# Side-chain substitutions in a nanobody against ribosomal protein bS20

The starting design was a 124-residue nanobody modelled against a helical surface of small ribosomal subunit protein bS20 from Spirochaetota. All structures and binding effects here were computed, not measured.

Target sequence: MPNNLNAAKRQRQNVSRRLRNRTVKSSCKTAIKAFEVALKDNNKEVAEEKFKLSVKMLDSAAGKGIFHKNTVARKKSRMSAALAGINA

Starting nanobody: QVQLVESGGGLVQPGGSLRLSCVASGFTLSGKTFFGSGWFRQAPGKEREGLSLISGIGGGTTSYSDSVKGRFTISRDNAKNTVYLQMNSLKPEDTAVYYCVAIVSVPSGFEDYWGQGTQVTVSS

Predicted complex (target, then binder):
């Protein structure tokens, strides 16, 4: 008969993993949106702040396997290029 | 050491209201390491069910499961380092142990911290 303690442990681990992924993805999206709004408003100071925050969050998420590294690299490159455009 | 402590559970009649509190220590809700918090519940014989989430970064975005949307409200008070769940229009089906959770950035990535749970019983 399977051990109910092992089944309960696996269930808690699955819930925790899904929660972490969902929460981190949601927070990353929110930070990136704030960067995009700052760009639209031509607010250089806020855009630079939100860029740094977004990069830190994306790198942390990639290091934990929540996003693929290539997806993060592409997103960072696009944001960097957009920020450079506002500074010109 | 990170800790989460739930309170506010108890016995309530159908249609009644309760407000759950989750007091955090070992990190601050306004801090850069706080990524989000939420409420889960687990009824006997059932899997732990996600109810609501409030994101810590980018202005506190909230979300709800379909089973509680419109009846439950998640909120936070950064000054008291506390996350709340306001539960209205309670039903017998809401009977469960309610847990708060927080997602915190640590050097090795992210960790989820859970409270001990508080019992909510909705009796017919």
């Amino acid at each position: 008969m399977p051990n109910n303690l092992n089944a309960a442990k696996r269930q808690r681990q699955n819930v925790s993993r899904r929660l972490r992924n969902r929460t981190v993805k949601s927070s990353c999206k929110t930070a990136i949106k704030a960067f995009e709004v700052a760009l639209k408003d031509n607010n250089k100071e806020v855009a630079e702040e939100k860029f740094k925050l977004s990069v830190k969050m994306l790198d942390s998420a990639a290091g934990k396997g929540i996003f693929h590294k290539n997806t993060v690299a592409r997103k960072k490159s696009r944001m960097s290029a957009a920020l450079a455009g506002i500074n010109a | 050491q990170v800790q989460l402590v739930e309170s506010g559970g108890g016995l309530v009649q159908p249609g009644g209201s309760l407000r759950l509190s989750c007091v955090a220590s070992g990190f601050t809700l306004s801090g850069k390491t706080f990524f989000g918090s939420g409420w889960f519940r687990q009824a006997p014989g059932k899997e732990r069910e996600g109810l609501s989430l409030i994101s810590g970064i980018g202005g506190g975005t909230t979300s709800y499961s379909d089973s509680v949307k419109g009846r439950f409200t998640i909120s936070r008070d950064n000054a008291k380092n506390t996350v709340y769940l306001q539960m209205n229009s309670l039903k017998p089906e809401d009977t469960a142990v309610y847990y708060c959770v927080a997602i915190v950035s640590v050097p090795s990535g992210f960790e989820d911290y859970w409270g001990q749970g508080t019992q909510v019983t909705v009796s017919s």

Numbering runs sequentially along each chain, without an antibody scheme. The binder's Phe35 (CDR1), Ile57 (CDR2) and Phe110 (CDR3) covered a largely nonpolar patch around target Val24 and Met57. Its Asp112 paired with target Arg20, while framework residues rested on target Val15 and Leu19.

## Candidate 1

Phe110His replaced the CDR3 ring lying against target Val24, Ser60 and Ile66. For this variant, the predicted interface was worse. No reliable pose emerged, but histidine may have been too polar for these mostly hydrophobic neighbours.

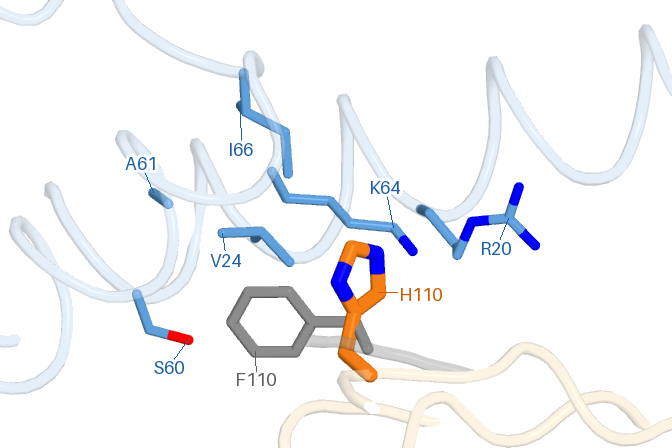
Phe110His overlaid on the earlier pose near target Val24, Ser60 and Ile66, with the old side chain gray, the new one orange and target residues blue. Here and below, any dashes link polar atoms that lie close in one sampled model; the description keeps to bonds found in a majority of the models.

## Candidate 2

Phe110Arg exchanged the same ring for a long, positive side chain. Computationally, the binder carrying it compared unfavorably with the start and could not be placed confidently. Burying a charge beside target Val24, near Arg20, would plausibly be costly.

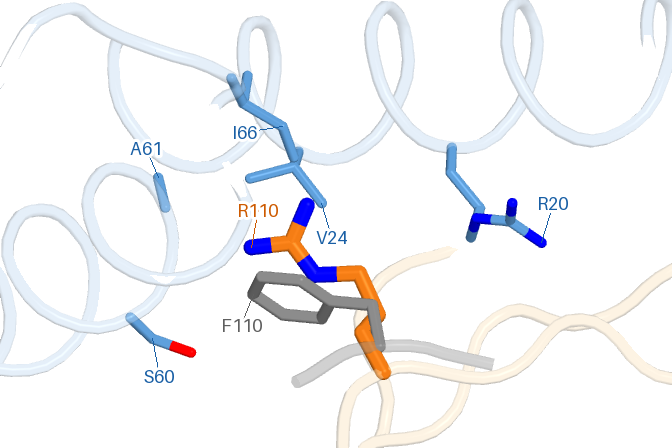
Phe110Arg overlaid on the earlier pose near target Arg20, Val24 and Ile66.

## Candidate 3

Leu53Tyr enlarged a CDR2 residue resting on target Thr23. With it applied, predicted binding stayed flat, so leucine remained. The binder adopted a different pose, with tyrosine hydrogen-bonding to target Ser16 and leaning on Leu19 and Arg20, apparently trading one set of contacts for a comparable one.

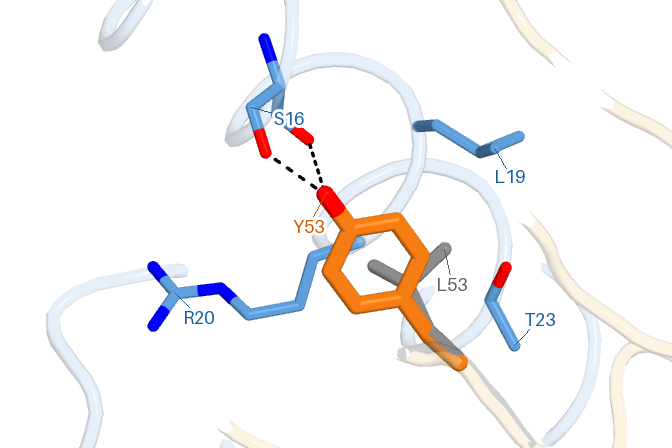
Leu53Tyr near target Ser16, Leu19, Arg20 and Thr23, with the old binder overlaid on the new pose.

## Candidate 4

Lys32Asp reversed a CDR1 charge that had no steady partner, while Phe110Ile replaced the ring against target Val24, Ser60 and Ile66. Modelled together, they appeared to enhance binding, giving a new best design so far.

Asp32 touched target Leu53 and formed a salt bridge with target Lys56. Ile110 lay against target Val24, Ser60 and Lys64, making a backbone hydrogen bond to the last. Charge matching, a better hydrophobic fit or both could have helped, since neither substitution was tested alone.

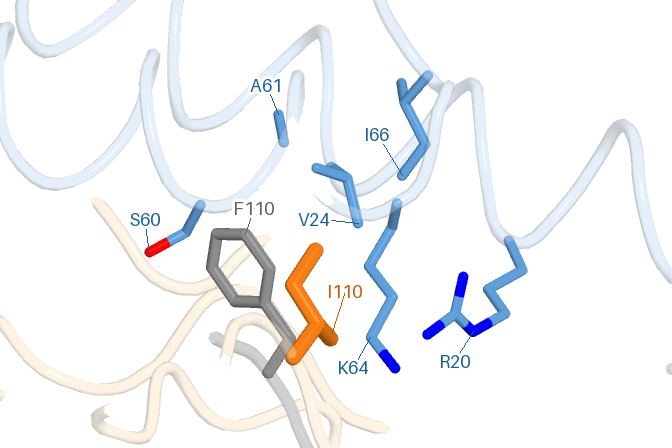
Phe110Ile near target Val24, Ser60 and Lys64, with the old binder overlaid on the new pose.

## Candidate 5

Thr33Gly removed a CDR1 side chain with no consistent target contact. Relative to the best design so far, predicted binding was essentially unchanged, and threonine stayed. Glycine found no partner either, and binder Ile110 lost its packing against target Lys64 at no evident cost.

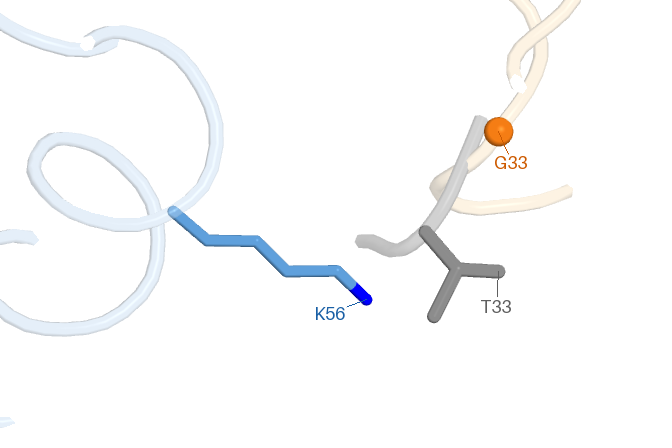
Thr33Gly with target Lys56.

## Candidate 6

Ser55Tyr enlarged a CDR2 residue that grazed target Thr23, Ser26 and Ser27. It was predicted to leave binding about the same and was not kept. Tyrosine hydrogen-bonded to target Arg22 and covered Thr23 and Ser26, while binder Glu47 gained a hydrogen bond to target Gln11. Extra contacts alone did not ensure a better prediction.

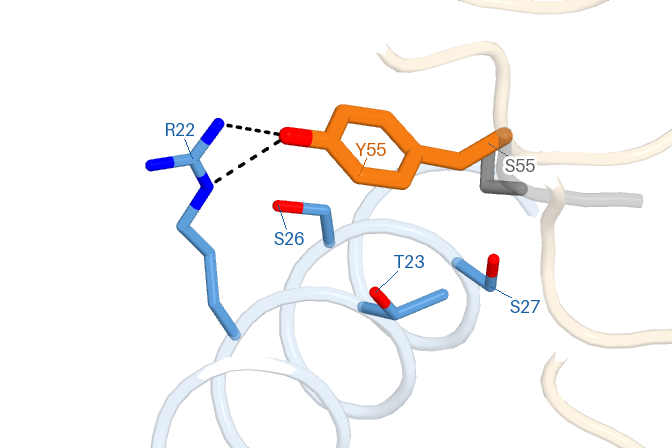
Ser55Tyr with target Arg22, Thr23 and Ser26.

## Candidate 7

Phe35Ser and Ser55Arg came together. Phe35 had touched target Val24 and Met57, its backbone hydrogen-bonded to Ser27, whereas Ser55 only skimmed the surface. For this variant, the computed interface was far worse, with no dependable pose. Losing the ring's hydrophobic cover, adding positive charge near target Arg22, or both may explain it.

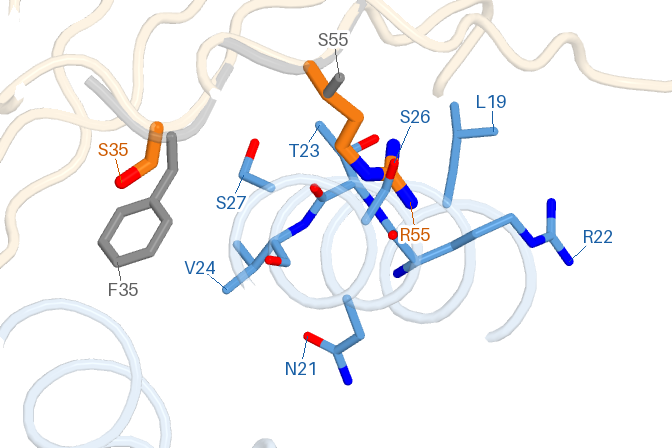
Phe35Ser and Ser55Arg overlaid on the earlier pose near target Arg22, Val24 and Ser27.

## Candidate 8

Ile103Asp and Asp112Tyr changed two CDR3 residues lying against target Arg20, with which Asp112 also formed a salt bridge. Computationally, the pair bound far less favorably than the best design so far, and its placement was uncertain. The new aspartate perhaps could not replace the original charge pair, though the two effects were not separated.

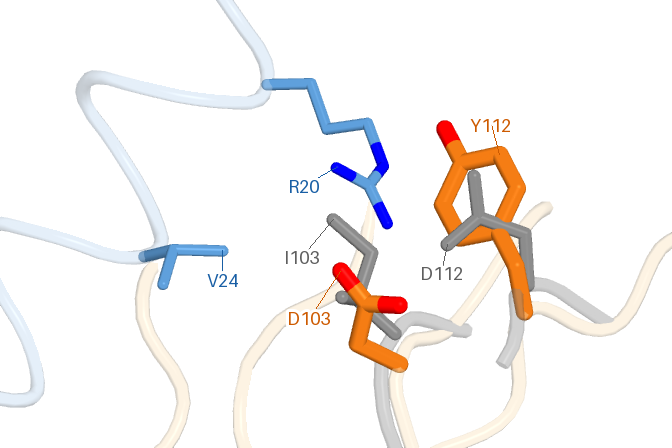
Ile103Asp and Asp112Tyr overlaid on the earlier pose near target Arg20 and Val24.

## Candidate 9

Gly36Asn added a side chain where CDR1 brushed target Thr23. Once it was applied, predicted binding went down sharply, and no trustworthy pose remained. The position may lack room for a side chain or need a backbone shape that glycine adopts easily.

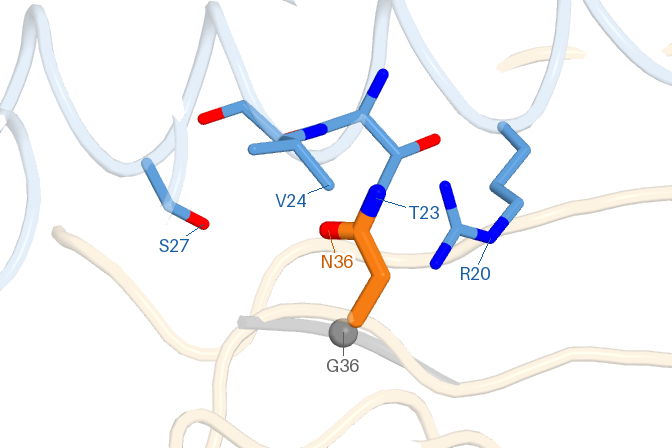
Gly36Asn overlaid on the earlier pose near target Arg20, Thr23 and Val24.

## Candidate 10

Gly109His added a side chain where CDR3 brushed target Ser60. In the model, it appeared to enhance binding greatly, and it was carried forward.

The backbones of binder His109 and Val106 now hydrogen-bonded to target Ser60. Ile110 lost its hydrogen bond to target Lys64, and Asp112 its packing against target Arg20. Histidine, being less flexible than glycine, may have steadied the loop in a suitable shape.

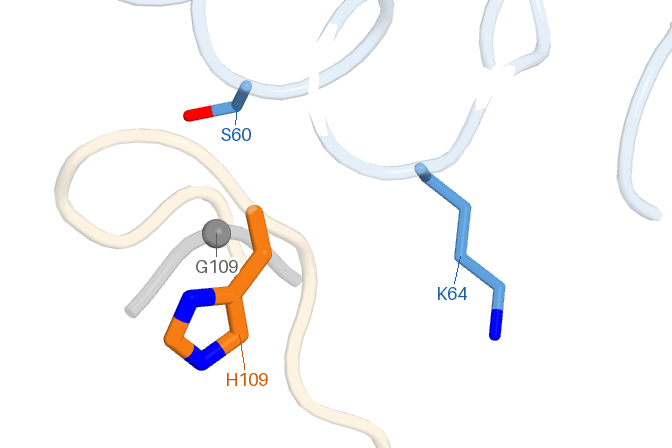
Gly109His with target Ser60 and Lys64.

## Candidate 11

Thr33Gly was tried again, with the threonine now lightly touching target Lys56. Relative to the best design so far, predicted binding improved, and the substitution was kept. Glycine merely grazed target Leu53, so contacts did not explain the gain. The contrast with candidate 5 suggests that its effect depended on the rest of the binder.

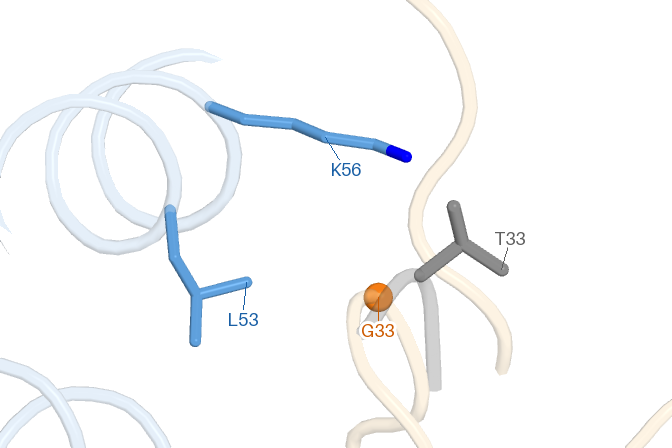
Thr33Gly with target Leu53 and Lys56.

## Candidate 12

Ser105Tyr and Ser108Tyr enlarged two CDR3 residues. The first had hydrogen-bonded to target Ser60, and the second skirted target Asp59, Ser60 and Gly63. Together they were predicted to make a poorer binder.

Tyr105 met target Leu53, Lys56 and Met57, and Tyr108 met target Asp59. However, target Ser60 lost both the serine's hydrogen bond and its contact with binder Ile110, so the added bulk may have unseated the loop.

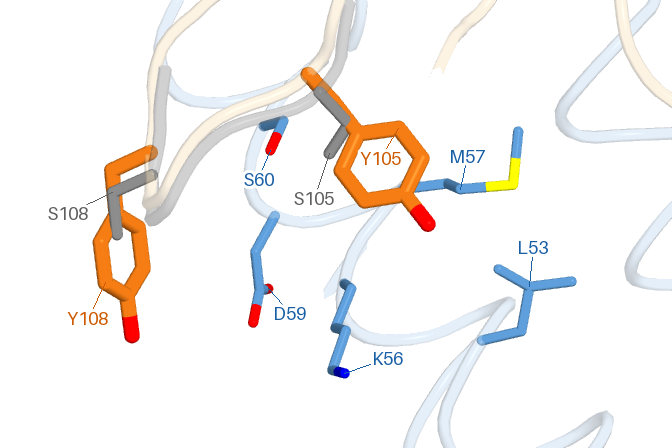
Ser105Tyr and Ser108Tyr with target Lys56, Met57, Asp59 and Ser60.

## Candidate 13

Phe34Ile trimmed a CDR1 residue in marginal contact with target Ser27 and Met57. For this variant, the predicted interface was better, and isoleucine was adopted. Its contacts were equally faint, so any benefit was probably indirect, perhaps through the loop's own packing.

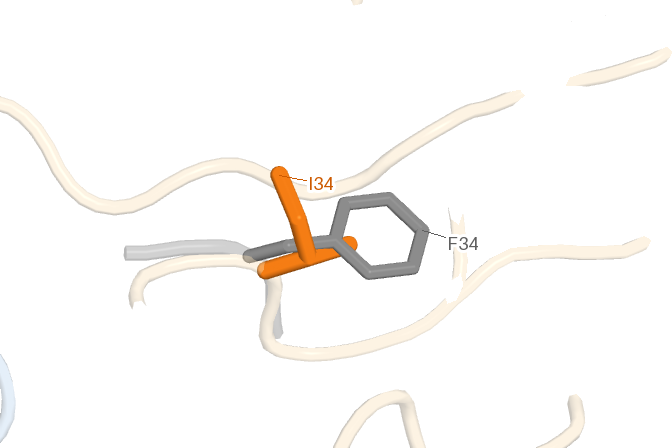
Phe34Ile, with no target residue near enough to be drawn.

## Candidate 14

Ser108Gly removed a CDR3 side chain at the edge of target Asp59, Ser60 and Gly63. Computationally, the variant bound comparably to the best design so far and was set aside. Glycine kept the same slight contacts, suggesting that the hydroxyl contributed little.

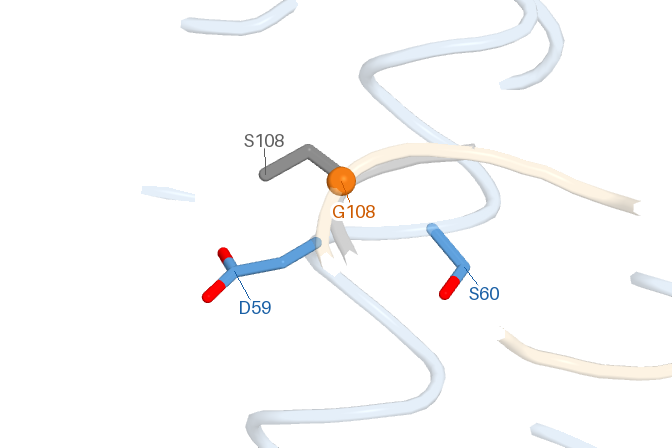
Ser108Gly with target Asp59 and Ser60.

## Candidate 15

Ile103Leu reshaped a CDR3 side chain that by now scarcely reached target Arg20 and Val24. With this substitution, expected binding stayed level, so isoleucine remained. Leucine settled against target Arg20 while binder Phe40 lost contact with target Ser16, possibly an even exchange.

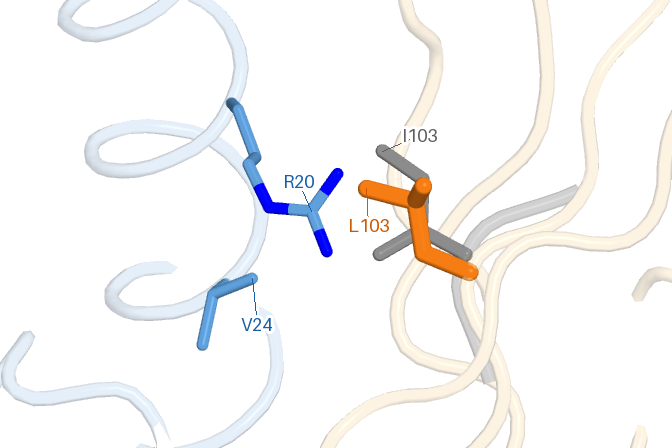
Ile103Leu with target Arg20 and Val24.

## Candidate 16

Asp32Phe and Gly36Tyr put two rings into CDR1. Asp32 had touched target Leu53, near the like-charged target Glu49, and Gly36 had grazed target Thr23. Modelled jointly, they appeared to impair binding severely, leaving no credible pose. Candidate 9 makes the loss of glycine a plausible cause, though Asp32Phe may have contributed.

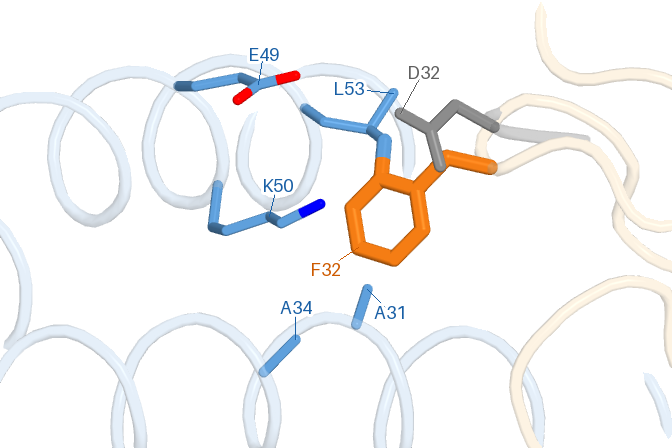
Asp32Phe with target Glu49, Lys50 and Leu53.

## Candidate 17

Ser105Phe and His109Gly changed two CDR3 residues hydrogen-bonded to target Ser60. Relative to the best design so far, predicted binding deteriorated greatly.

Phe105 lay against target Lys56, Met57 and Ser60 without serine's hydrogen bond, and framework packing against target Arg12 and Ser16 was lost. Gly109 kept the backbone bond, so that bond alone could not explain histidine's earlier benefit. Renewed loop flexibility and bulk at position 105 may both have mattered.

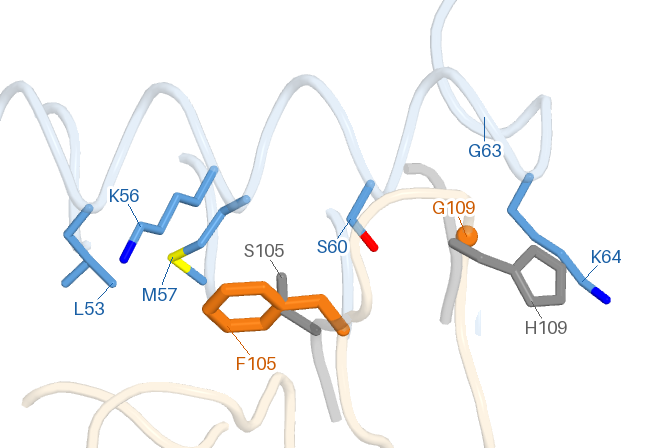
Ser105Phe and His109Gly with target Lys56, Met57, Ser60 and Lys64.

## Candidate 18

Ile57His placed a polar ring where CDR2 met target Thr30 and Met57. It was predicted to leave the binder about as good as before and was not retained. Histidine held only the Thr30 contact, but binder Phe35 gained packing against target Ser27, which may have compensated.

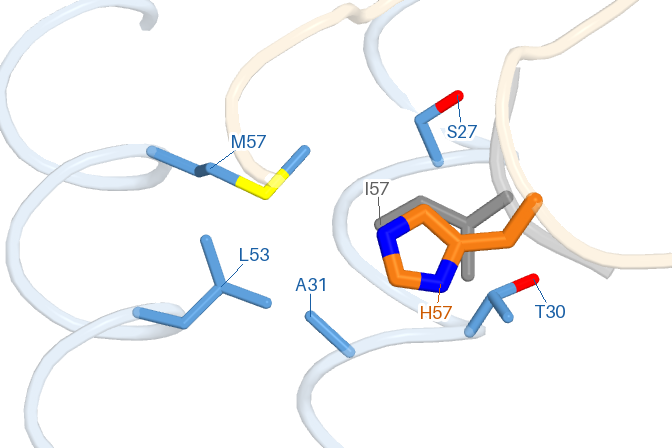
Ile57His with target Ser27, Thr30 and Met57.

## Candidate 19

Ile54Met altered a CDR2 residue that just reached target Thr23. For this variant, the predicted interface was much the same, and isoleucine stayed. Methionine remained equally peripheral, and a new contact between binder Leu53 and target Arg20 brought no evident benefit.

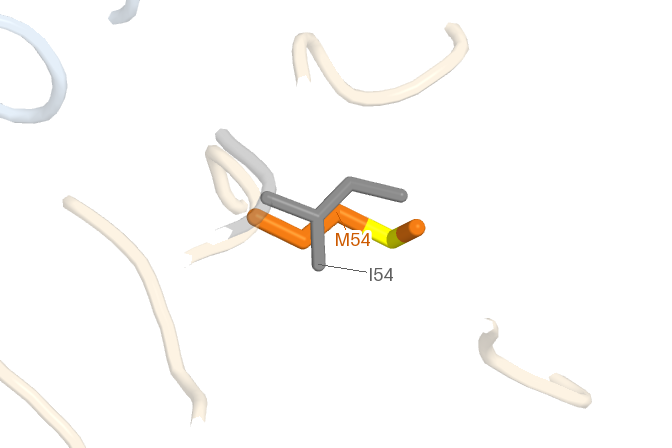
Ile54Met, with no target residue near enough to be drawn.

## What the predictions favor

The best design overall was candidate 13, carrying Lys32Asp, Thr33Gly, Phe34Ile, Gly109His and Phe110Ile. Its interface was modelled with confidence, and its predicted binding was far better than the start's.

Final nanobody: QVQLVESGGGLVQPGGSLRLSCVASGFTLSGDGIFGSGWFRQAPGKEREGLSLISGIGGGTTSYSDSVKGRFTISRDNAKNTVYLQMNSLKPEDTAVYYCVAIVSVPSHIEDYWGQGTQVTVSS

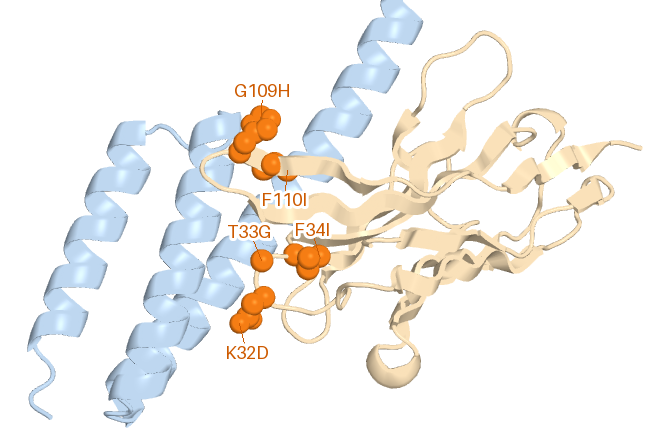
The final complex, with the target pale blue, the binder pale orange and side chains that differ from the start as orange spheres.

The predictions favor hydrophobic cover for target Val24 and Met57, supplied here by binder Phe35 and Ile110. Beside it, they favor a CDR3 that hydrogen-bonds to target Ser60 through Ser105 and the backbones of Val106 and His109, with histidine much preferred to glycine at 109. Acidic side chains suit the target's basic helix: binder Asp112 paired with target Arg20, and binder Glu47 with target Lys9 and Arg12. In CDR1, Gly33 and Ile34 were favored despite little contact, while the separate value of Asp32 remained unknown.

The predictions argue against polar or positive residues at binder position 110 and against replacing Gly36. On the evidence of paired substitutions only, they also discourage aromatic bulk at 105 and the removal of Phe35 or Asp112.